Biochemist: The target is a HAD family phosphatase from an Armatimonadota bacterium. Where does the minibinder sit on it?

Target: MGEARSIEVLVSDVGQVLLPFDTSRVWERLLGATSLPEAEFRALLHELYHALDIDRRAEVGREFHAELVRRGGLRLRFEEFAWAWSDMFWEDAETIALIAGAPVRQRWLLSNTNALHWEFILRRFPHVVARFDGWIASHECGRCKPDPEIFRLVMRRTGLPPEAHLFIDDLAENVAAARALGMDGIVHTDAAALAEELARRGLAPG

Starting binder: METVLERLKRIYRAAQEAPADDGEALTRFLYQLAILRNLYANPAFSDLLSPEEREEFERLWAEAVELVLRKYERVQARAR

Modelled complex:
């Protein structure tokens, strides 16, 4: 079946696509700053992350920190915590170049994230983010991938039908959700595979 | 009240006038441009602009980002 739909929009995940990360750095710093035994602190952090609904709430970072201090014996001021919690990302320069250089009309970021990580990313990697026309972040809109409503929000912002969109994410369930709405999708693994997938679509950077 | 286009013009002028080797200032300009683009993408802000003004925003934003990114990349290359 020949579909003549031209891709006009790239929609890219951030974490583990543009910005790989390693959570072991966060744990190392937080465990070094808590009065609790490691297992208890890990359990508490997991509990708070879910109970406070961190990925869907814009104004929860100070509450998250305050509970870690109060219940977790965390010995970090808020600003120290924000850094310790967030400084785990680095650039995948080849992947960034492929996505930022693709010949499309619009580029958007779509991220399941939290307010502390997102503010850190904006301040640390603005040279990456500034290559995009905007973003949809879960903590700002109250929805996470693979909820179809977050993809519909992206399409409302781009003003284009689903078939004009190519969604790139490392999680197969997120790509499947985008495809179910009529978008094209790539399950991201590495820059070399991404280059091949973009070339197949006529989207190789010029 | 300052529109997103008026804000862009102010940021772009400041970026043109800033020292080309001030990496912290360049990073702050990129941050401001990213935030401003995202505001512009919201109809609550872009609908305040005429079609001509929206075209001007698109052009100037791309110019400002290109200017600042070129300077930023030079600073990063020297740090190697």
């Amino acid at each position: 079946m020949g579909e003549a739909r031209s891709i006009e929009v790239l929609v890219s995940d951030v974490g583990q696509v543009l910005l790989p990360f390693d959570t072991s750095r966060v744990w190392e710093r937080l465990l070094g700053a808590t009065s609790l035994p490691e297992a208890e602190f890990r359990a508490l952090l997991h509990e708070l992350y879910h109970a406070l609904d961190i990925d869907r709430r814009a104004e929860v970072g100070r509450e998250f920190h305050a509970e870690l201090v109060r219940r977790g014996g965390l010995r970090l001021r808020f600003e120290e915590f924000a850094w310790a919690w967030s400084d785990m990302f680095w650039e995948d320069a080849e992947t960034i170049a492929l996505i930022a250089g693709a010949p499309v009309r619009q580029r958007w970021l779509l991220s399941n994230t939290n307010a502390l990580h997102w503010e850190f990313i904006l301040r640390r990697f603005p040279h990456v983010v500034a290559r995009f026309d905007g973003w949809i972040a879960s903590h700002e809109c109250g929805r996470c991938k693979p909820d179809p409503e977050i993809f519909r929000l992206v399409m409302r912002r781009t003003g284009l039908p689903p078939e004009a969109h190519l969604f790139i994410d490392d999680l197969a369930e997120n790509v499947a959700a985008a495809r179910a709405l009529g978008m094209d999708g790539i399950v991201h693994t590495d820059a070399a595979a991404l280059a091949e997938e973009l070339a197949r679509r006529g989207l190789a950077p010029g | 009240m300052e529109t997103v286009l008026e804000r862009l013009k102010r940021i772009y002028r400041a970026a043109q006038e800033a020292p080309a080797d001030d990496g912290e200032a360049l990073t702050r300009f990129l941050y401001q441009l990213a935030i401003l683009r995202n505001l512009y993408a919201n109809p609550a802000f872009s609908d305040l602009l005429s079609p001509e003004e929206r075209e001007e925003f698109e052009r100037l934003w791309a110019e400002a980002v290109e200017l600042v990114l070129r300077k930023y990349e030079r600073v990063q290359a020297r740090a190697r």

Structural biologist: On a helical patch and the neighbouring loop and strands, using its helices 2 and 4. Residues numbered above 100 are the target's; the rest are the binder's. All structures and effects on binding here are computed, not measured. Each round is compared with the template, the best design so far.

Biochemist: First come A34S and N38V, in helix 2. A34 packs against V129 and A130, while N38 touches W135 and hydrogen-bonds to its backbone. Should I expect binding to stay intact or change?

Structural biologist: Expect a change, much for the worse, with no reliable pose. Valine cannot make that hydrogen bond and serine adds polarity to a nonpolar contact; either could be responsible.

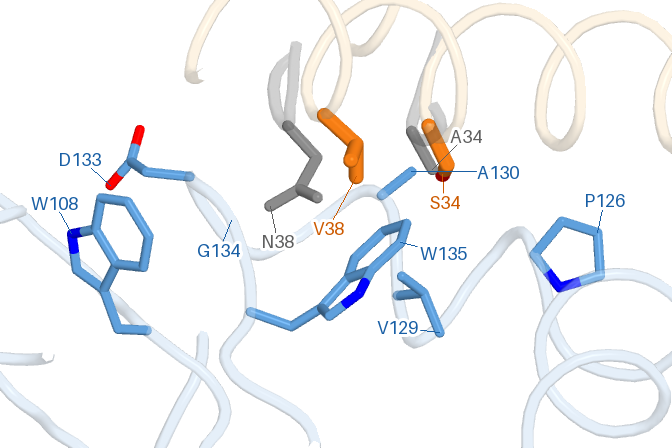
A34S and N38V near V129, A130 and W135, with old side chains gray, new ones orange and target residues blue. These views use one predicted model apiece and draw its polar contacts as dashes; the description keeps to bonds found in a majority of the models.

Biochemist: L30 rests on P126 and H127, and A41 on W108. Is L30F with A41S an upgrade or a downgrade?

Structural biologist: A large predicted downgrade. F30 also reaches A130 and S41 hydrogen-bonds to the D133 backbone, but I35 leaves W135, L69 leaves H127, and Y72 loses its hydrogen bond. The ring may prop the binder away.

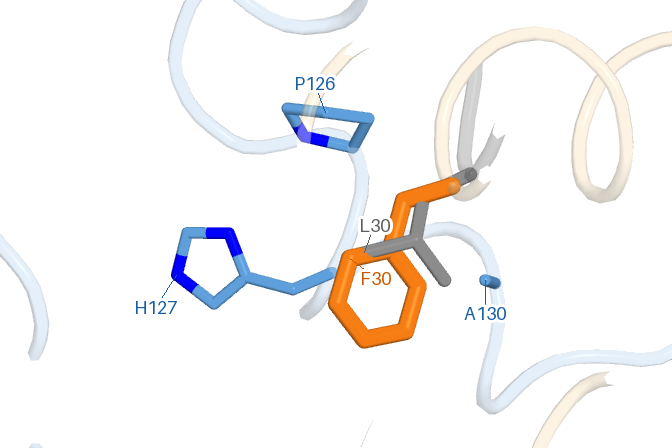
L30F beside P126, H127 and A130.

Biochemist: Now T27G, L30Y, A41G and V65I. T27 touches P126, L30 and A41 sit as before, and V65 in helix 4 grazes A130. Tighter, looser or the same?

Structural biologist: Much looser, as modelled. The pose shifts: Y30 spreads from L122 to A130, Y31 loses its hydrogen bond to E119, and R28 approaches the like-charged R123. A ring at 30 may again disturb the seating.

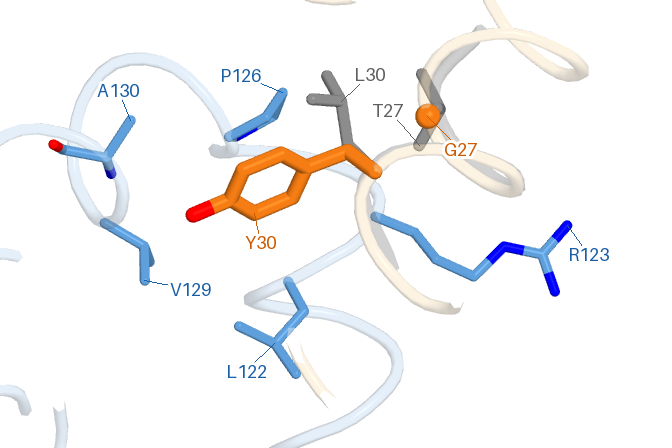
L30Y and T27G near L122, R123, P126 and A130, with the old binder laid onto the new pose.

Biochemist: D47 in helix 3 has no steady target contact, while Y72 in helix 4 packs against H127 and hydrogen-bonds to it. How do D47E and Y72H affect the favourability of binding?

Structural biologist: It is predicted to go up, so this becomes the template. H72 keeps the packing without the hydrogen bond, and E47 stays clear. The contacts don't explain the gain.

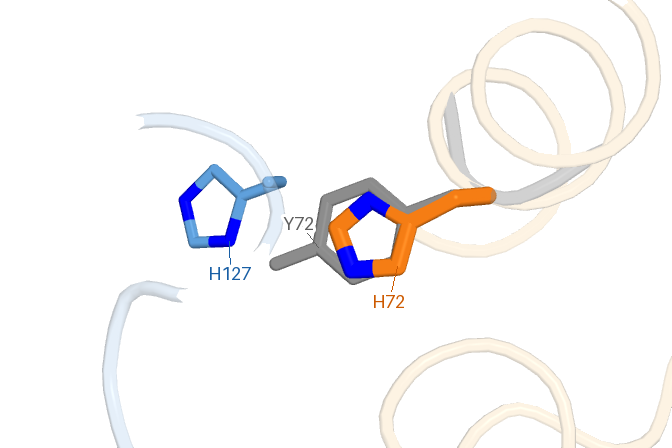
Y72H beside H127.

Biochemist: Should I prioritize L30M with V65I? L30 lies on P126 and H127, and V65 just brushes A130.

Structural biologist: No, predicted binding falls. M30 keeps leucine's partners and I65 packs against A130, but A34 loses V129 and W61 loses A130. Perhaps the added bulk displaces its neighbours.

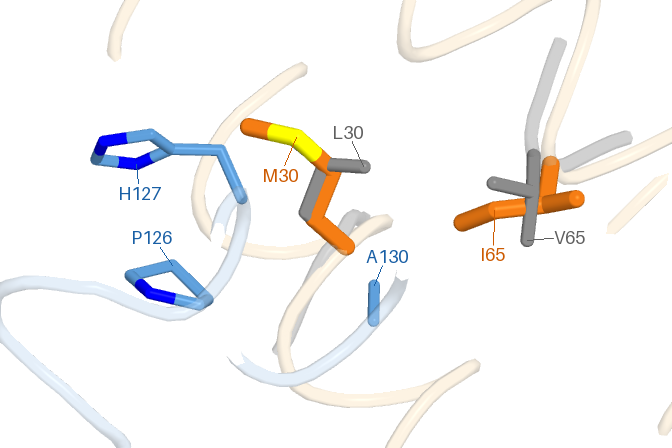
L30M and V65I by P126, H127 and A130.

Biochemist: T27 and L30 share P126. Would T27I with L30I be a step backward?

Structural biologist: Yes, predicted binding worsens sharply, and the placement becomes uncertain. Isoleucine branches closer to the backbone than leucine and is larger than threonine, so either might fit poorly.

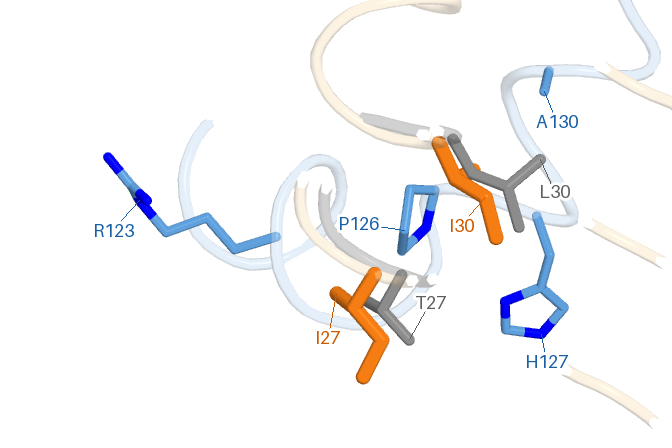
L30I and T27I around P126 and H127.

Biochemist: Y31 hydrogen-bonds to E119 and lies against L122 and R123; A34 meets V129 and A130, and A41 meets W108. Do Y31F, A34G and A41L leave binding intact?

Structural biologist: No, the prediction is far worse, without a convincing pose. The hydroxyl that reaches E119 disappears, glycine tends to destabilize helices, and leucine may crowd W108. Their effects can't be separated.

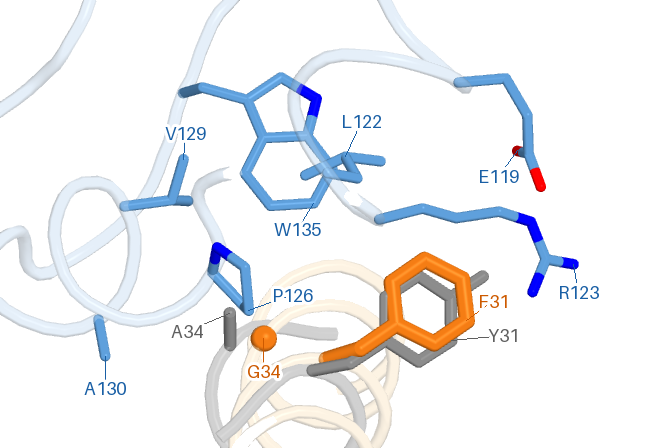
Y31F and A34G near E119, L122, R123, V129 and A130.

Biochemist: Next are A34T, L69M and E73Q. A34 sits on V129 and A130, L69 on H127, and E73 has no lasting contact. Upgrade or downgrade?

Structural biologist: A substantial computed downgrade. T34 and M69 keep the same partners, and Y31 gains packing with E119, while W61 loses A130. Those modest changes hardly explain it, though threonine suits helices less than alanine does.

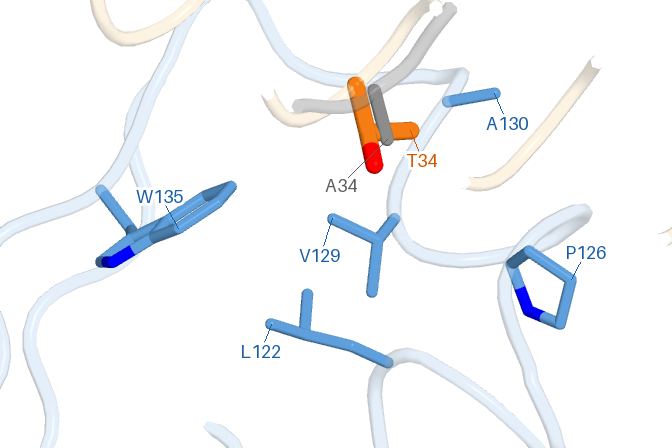
A34T against V129 and A130.

Biochemist: I35 packs against W135. R37 forms a salt bridge with D133 and hydrogen-bonds to its backbone, and A44 stays off the target. Your verdict on I35V, R37K and A44K?

Structural biologist: Tighter, by prediction, and all are carried forward. V35 only skims W135, K37 keeps the salt bridge without the backbone bond, and K44 makes no steady contact. The lost contacts seem dispensable, but the source of the gain is unclear.

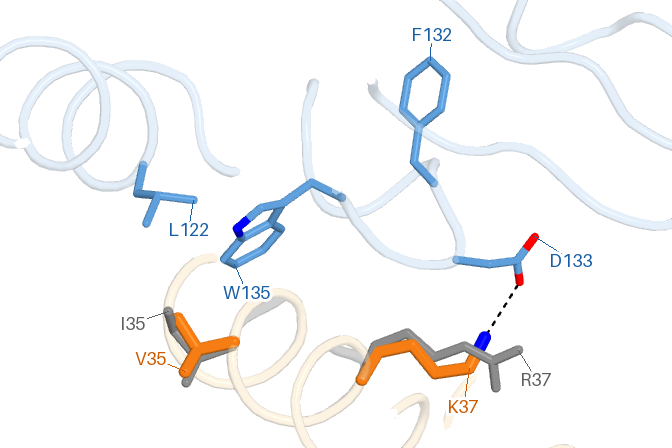
R37K and I35V near D133 and W135.

Biochemist: What do L30Q, A34I, N38T and L69S do to favourability? L30 and L69 flank H127, A34 meets V129 and A130, and N38 bonds to the W135 backbone.

Structural biologist: It drops steeply in the prediction, and no trustworthy pose emerges. Nonpolar leucines turn polar, position 34 grows, and threonine may be too short for asparagine's bond. Any could contribute.

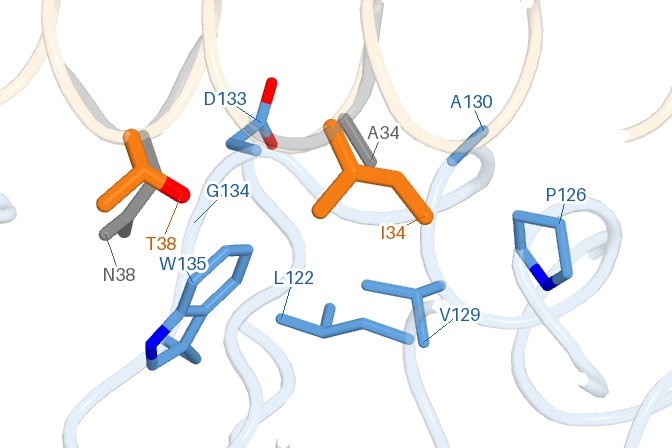
N38T and A34I near V129, A130 and W135, with the variant laid onto the earlier pose.

Biochemist: T27 touches P126, K37 pairs with D133, and H72 leans on H127. Are T27S, K37Q and H72K worth prioritizing?

Structural biologist: No, expected binding falls a long way. S27 hardly reaches P126, Q37 trades the salt bridge for a hydrogen bond to the D133 backbone, and K72 still meets H127. Losing the charge pair is one plausible cause.

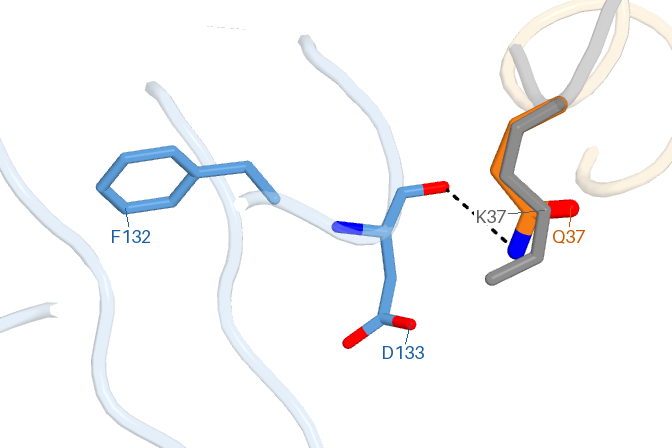
K37Q beside F132 and D133.

Biochemist: Y31 bonds to E119 and K37 to D133. Would Y31F with K37M set the binder back?

Structural biologist: Yes, severely, in a prediction that leaves the pose unresolved. Both substitutions roughly preserve size while removing a polar group, suggesting that shape alone cannot satisfy these acidic partners.

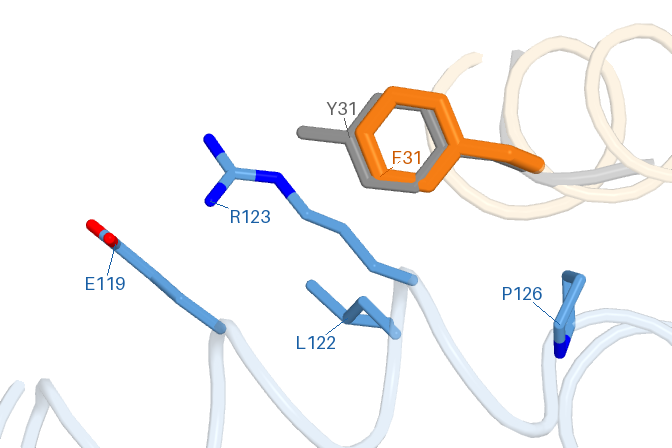
Y31F near E119, L122, R123 and P126.

Biochemist: Neither L8 in helix 1 nor N42 in the loop after helix 2 steadily touches the target. Should L8V and N42D change binding?

Structural biologist: They should leave it about the same, so the template stays. V8 remains away, and D42 only grazes R157, probably too lightly for the opposite charges to matter much.

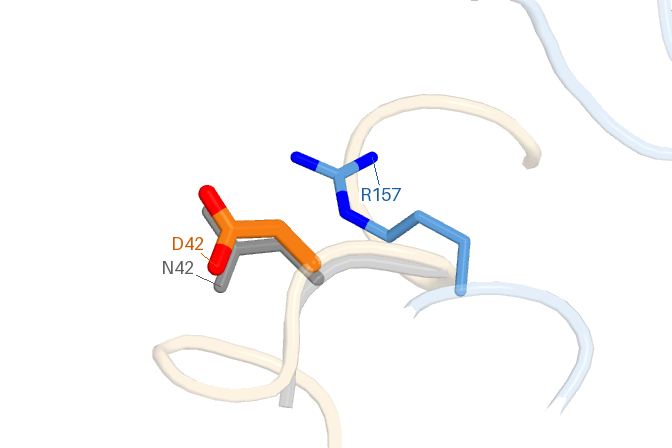
N42D near R157.

Biochemist: L30 covers P126 and H127, K37 pairs with D133, and N38 meets G134 and W135. Are L30I, K37V and N38F an upgrade?

Structural biologist: They are a major predicted downgrade. The binder adopts a different pose, with I30 and V37 off the target and F38 against L122 and R123. Removing the polar links to D133 and W135 may release the helix.

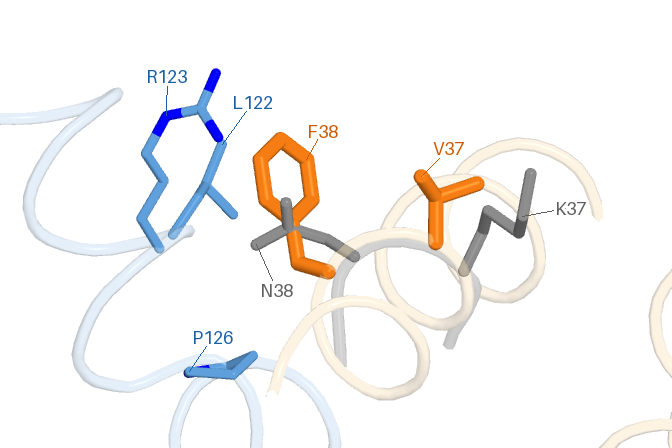
N38F and K37V near L122, R123 and P126, with the old binder laid onto the new pose.

Biochemist: Take L30Y, V35F and K37R, with L30 on P126 and H127, V35 skimming W135, and K37 at D133. Tighter or looser?

Structural biologist: Far looser, as computed, with no dependable placement. Arginine made the salt bridge in earlier templates, so the new aromatic rings are likelier culprits.

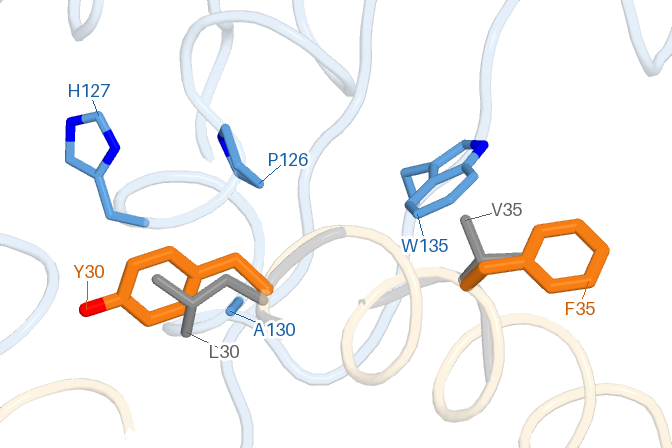
L30Y and V35F near P126, H127 and W135, with the variant laid onto the earlier pose.

Biochemist: How is favourability affected by A34M, L69M and E73R? A34 touches V129 and A130, L69 touches H127, and E73 stays clear.

Structural biologist: The predicted value goes well down. M34 extends to W135 and M69 keeps H127, but T27 moves from P126 to R123, L30 leaves H127, and K37 loses its packing with D133. The longer side chain at 34 may nudge helix 2 out of position.

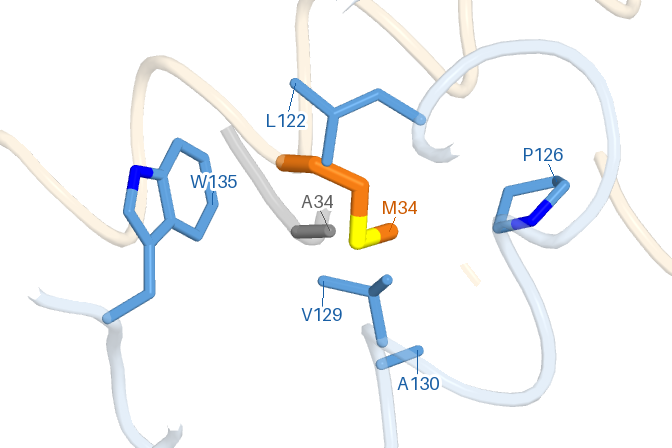
A34M among V129, A130 and W135.

Biochemist: N42, F45 in helix 3, and K71 and R78 in helix 4 all lack steady target contacts. Should I prioritize N42D, F45Y, K71R and R78A?

Structural biologist: Yes, predicted binding rises, making this the template. D42 brushes R157 and the others stay clear. Since N42D made little difference alongside L8V, I can't credit it, and the contacts offer no other explanation.

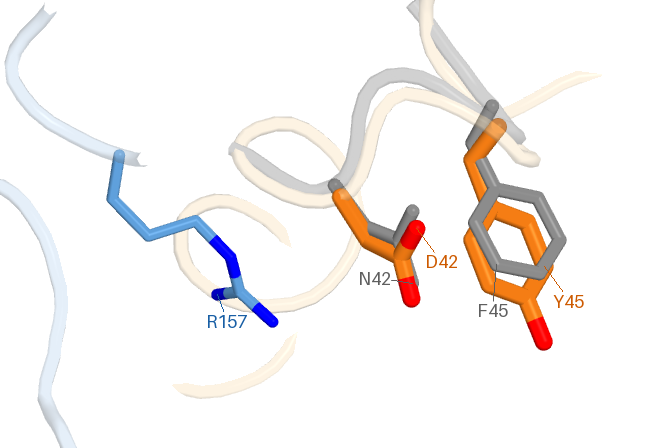
N42D and F45Y, with the target's R157.

Biochemist: L30 packs against P126 and H127, Y31 bonds to E119, and A41 touches W108. Would L30E, Y31P and A41L be a step backward?

Structural biologist: Yes, a big one in the prediction, with no credible pose. Proline removes the tyrosine's contacts and probably disrupts helix 2, while glutamate puts a charge against nonpolar P126.

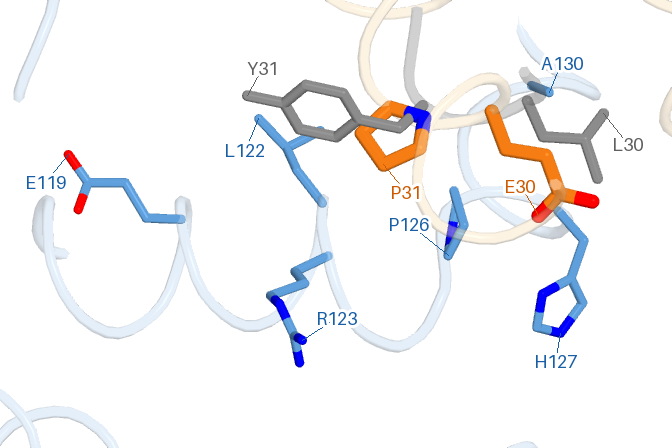
Y31P and L30E near E119, L122, P126 and H127.

Biochemist: Which design is best overall?

Structural biologist: The one carrying I35V, R37K, N42D, A44K, F45Y, D47E, K71R, Y72H and R78A. It is predicted to bind far better than the start, with a confidently modelled interface.

Final binder: METVLERLKRIYRAAQEAPADDGEALTRFLYQLAVLKNLYADPKYSELLSPEEREEFERLWAEAVELVLRRHERVQAAAR

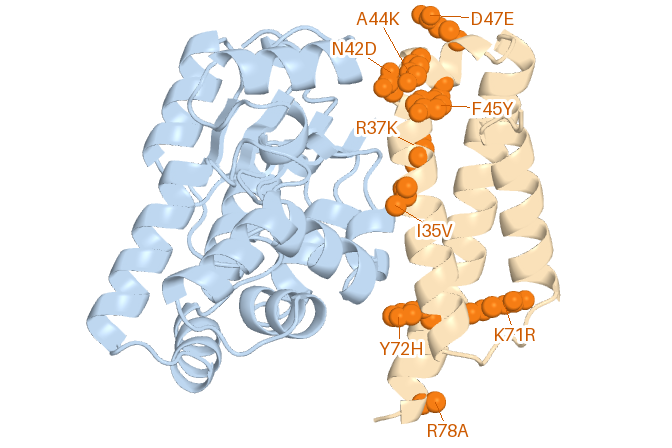
The final complex, with the target pale blue, the binder pale orange and side chains that differ from the start as orange spheres.

Biochemist: So what does this target want from a binder?

Structural biologist: The predictions favor a closely fitted helix 2. Its packing comes from T27 on P126, leucine at 30 on P126 and H127, and small alanines at 34, against V129 and A130, and 41, against W108. Its polar anchors are tyrosine at 31 for E119, lysine or arginine at 37 for D133, and asparagine at 38 for the W135 backbone. Helix 4 adds L69 against H127 and R131, and a ring at 72 against H127, with histidine in the best design.

They favor keeping that core and varying its edges, and they disfavor replacing L30, enlarging A34 or stripping the polar anchors, even when new contacts appear. Because substitutions always came in groups, each position's preference remains an inference.